# Designing a minibinder against a Pseudomonas immunity protein

The target was the Immunity MXAN-0049 protein domain-containing protein from Pseudomonas.

Target sequence: MKIYTITQDDKYKTLVDGEQVESLQEFATELAFREASLDPESELYSVVYNSDDKKKKASSDFYTYFRPVLILSKRAYDELIFLQDLPCLRISSPRTDDVAIFVSTVLKNAFDYEKSDYDKGPNGYVVYKPVLKLSADCTEAIFRIAESPQSLFVNQLFKDSVESKGLKGLKFREVECGI

Starting binder: MKIYKSEKLAIITEEKGGFLRATAYKNGKKIASVKVPASEPNAEKKVLFKLLRKLSFKLAFVDAPFLLNFKPEEQ

All structures and outcomes were computed, and none was confirmed by experiment.

## Step 1: E7→I, K8→D, V62→W, N69→L

When these mutations were introduced, the predicted complex was far weaker, and they were discarded. Binder loop residue K8 had formed a salt bridge with target D117 and lain against D119 and Y128. An aspartate would plausibly be repelled there, but the variant had no reliable pose, so no single cause could be assigned.

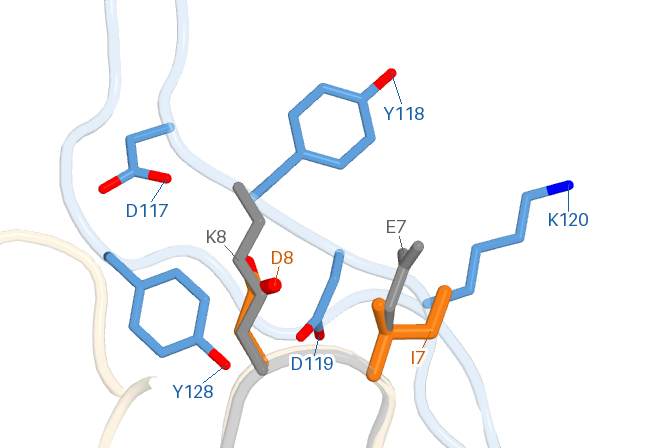
K8→D and E7→I laid onto the earlier pose near target D117, D119 and Y128, with old side chains gray, new ones orange and target residues blue. Each close-up shows one of several predicted models, with close polar atoms joined by dashes; the text follows the consensus of the predictions, so the two can differ.

## Step 2: L52→I

Predicted binding was flat, and the baseline stood. Neither leucine nor isoleucine at this position in the binder's first helix made lasting contact with the target.

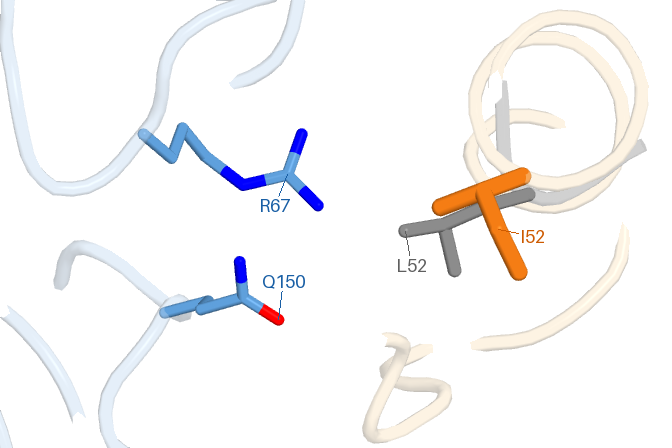
L52→I near target R67 and Q150.

## Step 3: K50→E, L52→I, F61→L, P65→K

With these mutations, modelled binding was weakened, so they were dropped. The pose shifted, letting binder L61 pack against target V127, P130 and F153 and binder K65 pair with target E35. However, K50→E replaced a salt bridge to target D52 with neighboring negative charges, which may have outweighed those gains.

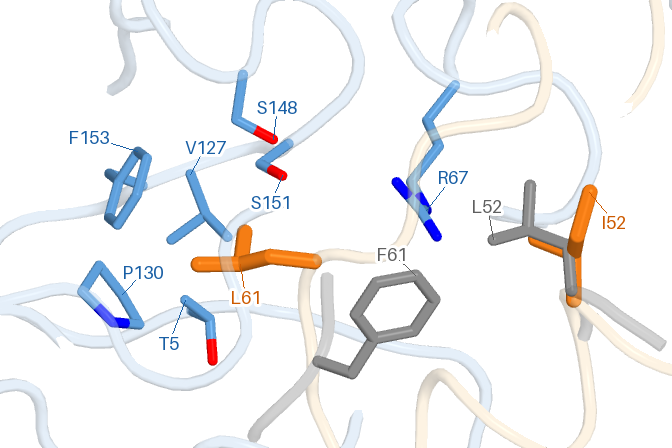
F61→L and L52→I with target R67, V127, P130 and F153.

## Step 4: L67→A

Binding was expected to be better, and this variant became the baseline. Neither side chain, in the binder's second helix, steadily touched the target, so the contacts did not explain the gain.

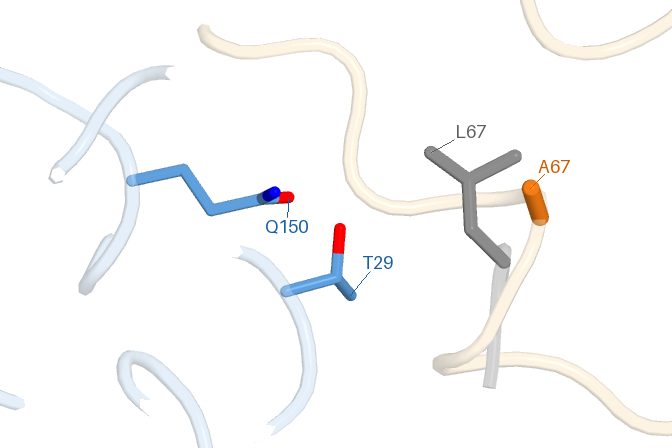
L67→A near target T29 and Q150.

## Step 5: F57→I

The predicted complex was tighter, and I57 was kept. In the first helix, phenylalanine had lain against target Q8, D10 and Y65. Isoleucine retained the latter two, while binder F61 gained packing on target Y128. The smaller, branched side chain may have let the neighboring loop settle closer.

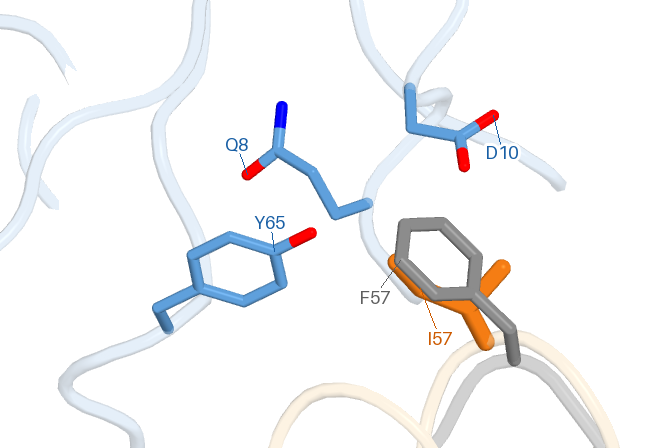
F57→I beside target Q8, D10 and Y65.

## Step 6: A64→I

Computed binding held level, and the mutation was not adopted. The larger side chain in the second helix only grazed target V126, while binder R53 lost its hydrogen bond to target Q25.

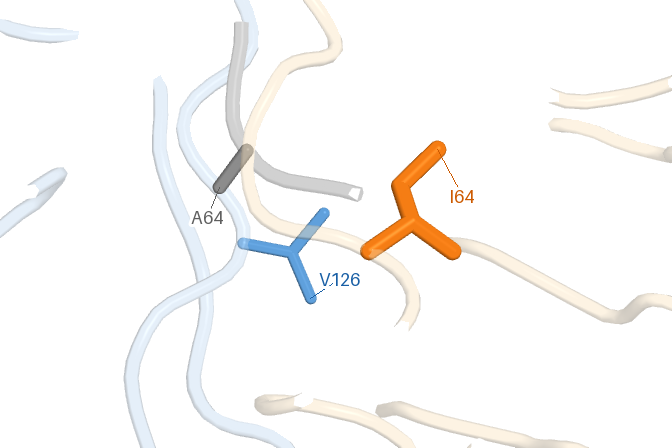
A64→I near target V126, with the old binder laid onto the new pose.

## Step 7: E7→R, A60→G, A64→Q, P65→R

These mutations left modelled binding essentially unchanged, and the baseline stood. In a shifted pose, binder R7 formed salt bridges with target D117 and D119, Q64 hydrogen-bonded to target T29 and Q150, and R65 paired with target E35. Binder S6 and K8, however, lost their hydrogen bonds to target D119. The new polar contacts may merely have offset lost ones and the cost of shedding water.

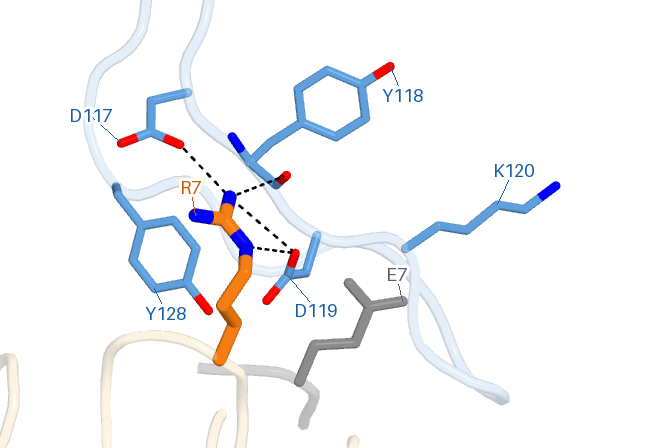
E7→R beside target D117, Y118, D119 and Y128.

## Step 8: L9→M, F61→Y, F66→M, E74→M

Binding was expected to be comparable, and none of these was kept. Binder strand position 9 and loop position 61 still rested on target Y128, consistent with conservative exchanges against an aromatic ring. Positions 66 and 74 had no stable target contact before or after.

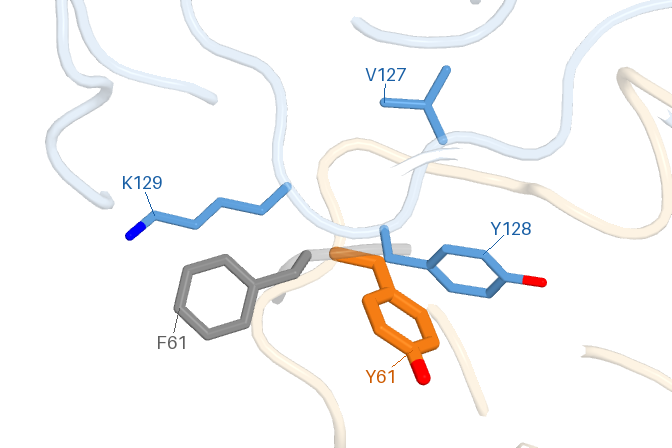
F61→Y beside target V127, Y128 and K129.

## Step 9: A60→M

The predicted complex was about as tight as the baseline, which was retained. Methionine reached from the binder loop toward target T5, Y128 and R173 but only brushed them, probably burying too little surface to matter.

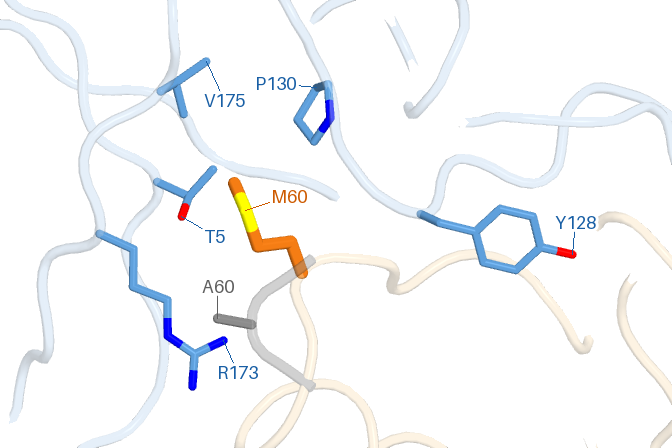
A60→M near target T5, Y128 and R173.

## Step 10: D63→N

Computed binding was flat, so D63 stayed. This loop aspartate had lightly touched target S148, Q150 and S151. Asparagine packed on Q150 and hydrogen-bonded to the backbone of target Y125, without evident benefit.

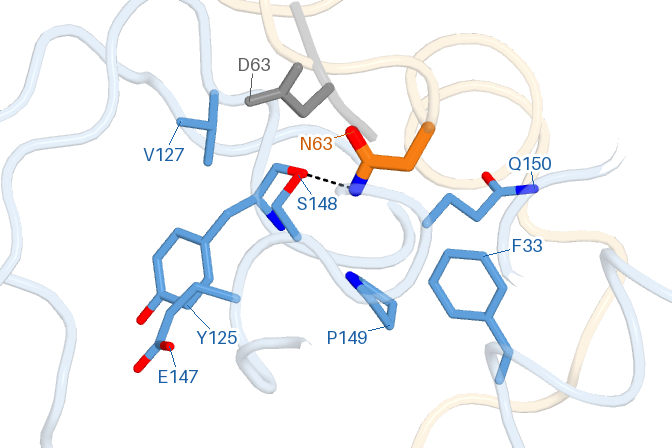
D63→N near target Y125, S148 and Q150, with the old binder laid onto the new pose.

## Step 11: F49→Y, L59→Y, V62→D, F70→Y

Together these mutations improved modelled binding and were all carried forward. Binder V62 had lacked a steady partner, whereas D62 formed a salt bridge with target R67 and a hydrogen bond with target S151, both well suited to a carboxylate. Y49 preserved the packing on target Q25 and E26, and Y59 and Y70 made only glancing contacts. D62 offered the clearest explanation, although this step did not isolate it.

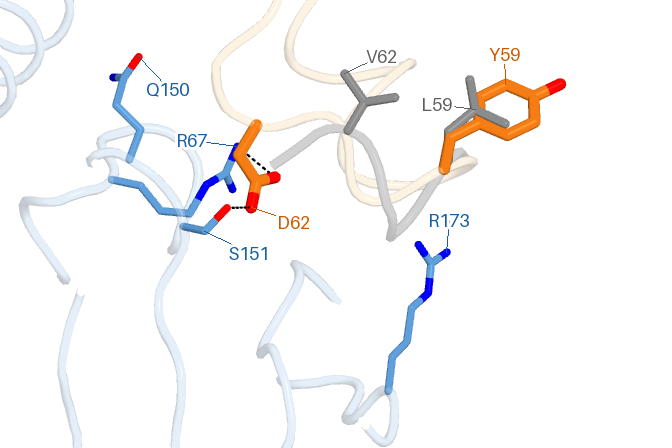
V62→D and L59→Y near target R67, Q150, S151 and R173, with the old binder laid onto the new pose.

## Step 12: K50→E, R53→H, I57→M, A67→M

Binding was expected to be far poorer, and the set was rejected. The pose moved, and binder position 50 again lost its salt bridge to target D52. H53 still lay against target Y65, but M57 lost isoleucine's packing on target D10 and Y65, and M67 lost a backbone hydrogen bond to target N123. Any of these losses could have contributed.

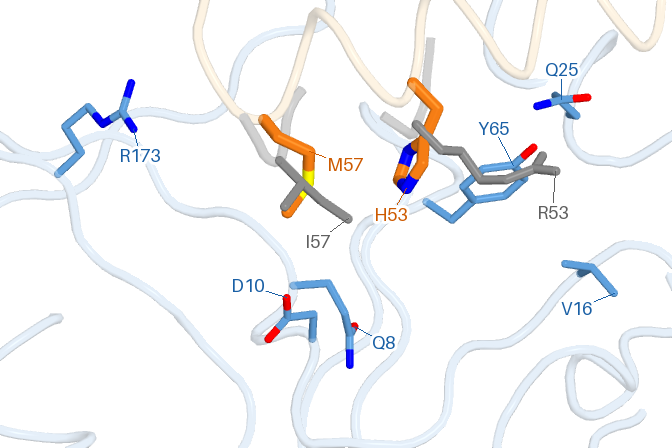
I57→M and R53→H near target D10, Q25 and Y65.

## Step 13: D62→P

The predicted complex was weaker, so D62 remained. Proline still packed on target R67 and Q150 but could supply neither the salt bridge to R67 nor the hydrogen bond to S151. This single mutation supported a role for the carboxylate, although proline may also have strained the loop.

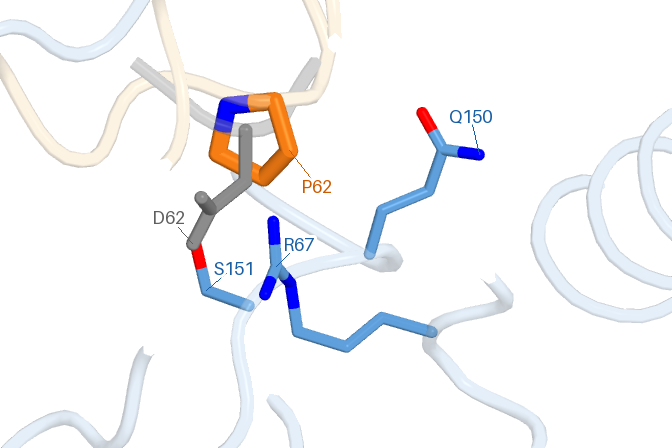
D62→P beside target R67, Q150 and S151.

## Step 14: F61→W

Computed binding stayed level, and F61 was retained. Tryptophan kept the packing on target Y128 and added a hydrogen bond to its backbone, but binder S6 and L9 lost their bonds to that residue, suggesting an even trade.

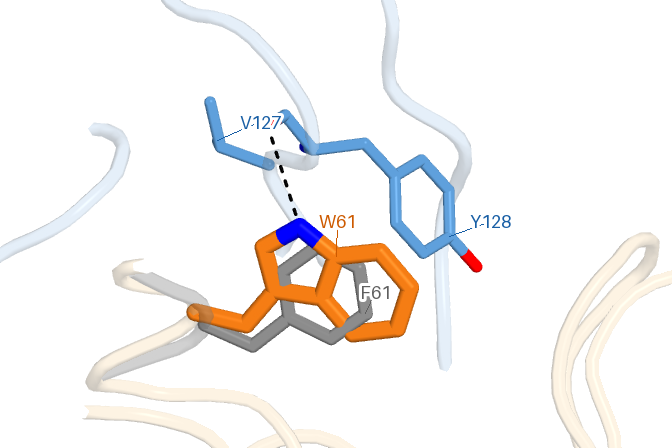
F61→W beside target V127 and Y128.

## Step 15: S6→L, L52→D, A60→G, A64→I

Modelled binding improved, and this set entered the baseline. Binder loop residue 6 exchanged hydrogen bonds to target D119 and Y128 for packing on D119 and V126, while K8 and L9 gained hydrogen bonds to target Y118 and D119, respectively. Binder D52 formed a salt bridge with target R67, giving that arginine a second acidic partner. G60 gave up packing on target R173, and I64 only skimmed target V126. L6 and D52 were plausible contributors, but neither was tested alone.

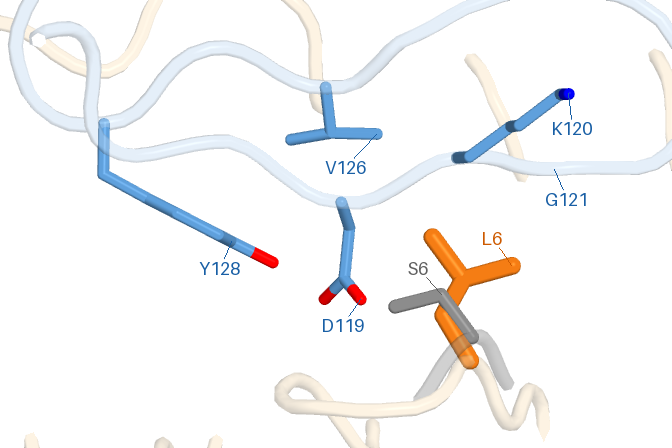
S6→L beside target D119, V126 and Y128.

## Step 16: K26→P, K45→Q, D62→H, D63→A

Binding was expected to be poorer, and the baseline stood. Proline in the binder's third strand lost K26's contacts with target D117 and Y128. Q45 and H62 reduced salt bridges with target E26 and R67, respectively, to hydrogen bonds, and A63 lost the bond to target S148. Diminished charge pairing probably mattered, though proline could also have disturbed the strand.

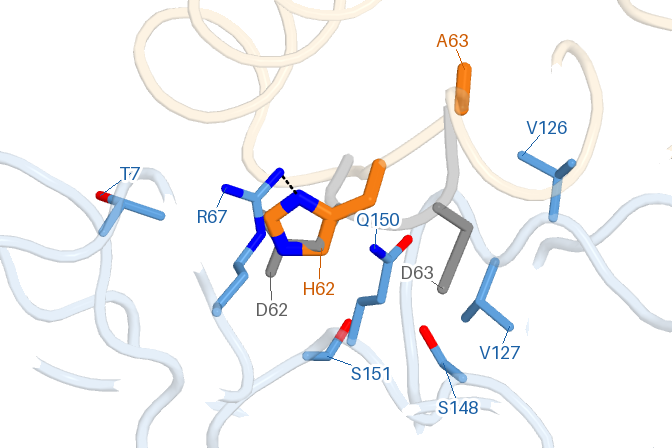
D62→H and D63→A near target R67, V126, S148 and S151.

## Step 17: K5→R, P37→K, D63→I, P65→A

The predicted complex was tighter, and all these mutations were kept. In the second helix, binder P65 had rested on target Q150, whereas A65 packed on target F33, a good match for a methyl group. I63 surrendered the hydrogen bond to target S148 and just brushed V126. The strand residues at 5 and 37 had no lasting target contact before or after. These modest changes did not clearly explain the gain.

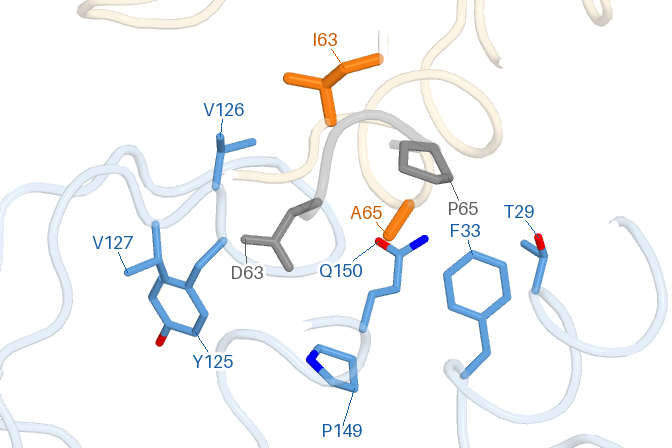
D63→I and P65→A near target F33, V126 and Q150.

## The final design

Step 17 gave the best design, predicted to bind far better than the starting binder, with a confidently modelled interface. It combined the mutations from steps 4, 5, 11, 15 and 17.

Final binder: MKIYRLEKLAIITEEKGGFLRATAYKNGKKIASVKVKASEPNAEKKVLYKLDRKLSIKYGFDIIAFALNYKPEEQ

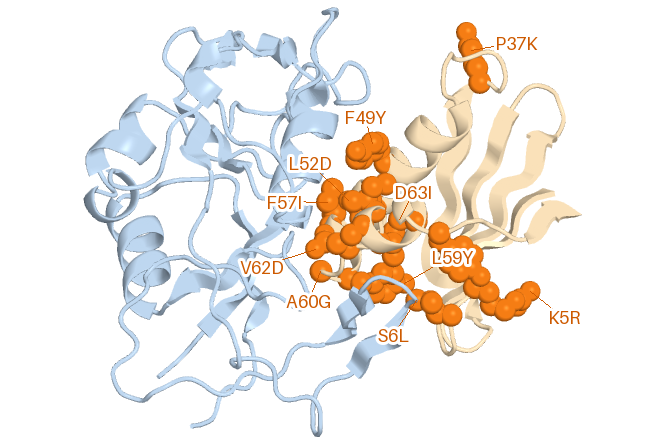
The whole final complex, with the target pale blue, the binder pale orange and side chains that differ from the start as orange spheres.

## What the target wants from a binder

The predictions favored complementary charges. Binder K8 and K26 paired with target D117, K45 with target E26, and K50 with target D52, while binder D52 and D62 both engaged target R67. Of these, only D62 was replaced on its own, making it the best supported.

Nonpolar packing accompanied those pairs. The favored design placed binder L6 and L9 on target V126, F61 on target Y128, A65 on target F33, and I57 on target D10 and Y65. Isoleucine outperformed phenylalanine at 57, whereas 61 tolerated other aromatics. Binder Y49 and R53 engaged the target helix around Q25, and the backbone of binder residues 7–9 hydrogen-bonded to target D119.

The predictions argued against losing the carboxylate at binder position 62 and, less directly, against acids at 8 and 50 or proline at 26, which appeared only in combinations. Added bulk alone at 60 or 64 brought no predicted gain, and extra hydrogen bonds did not by themselves signal a better design.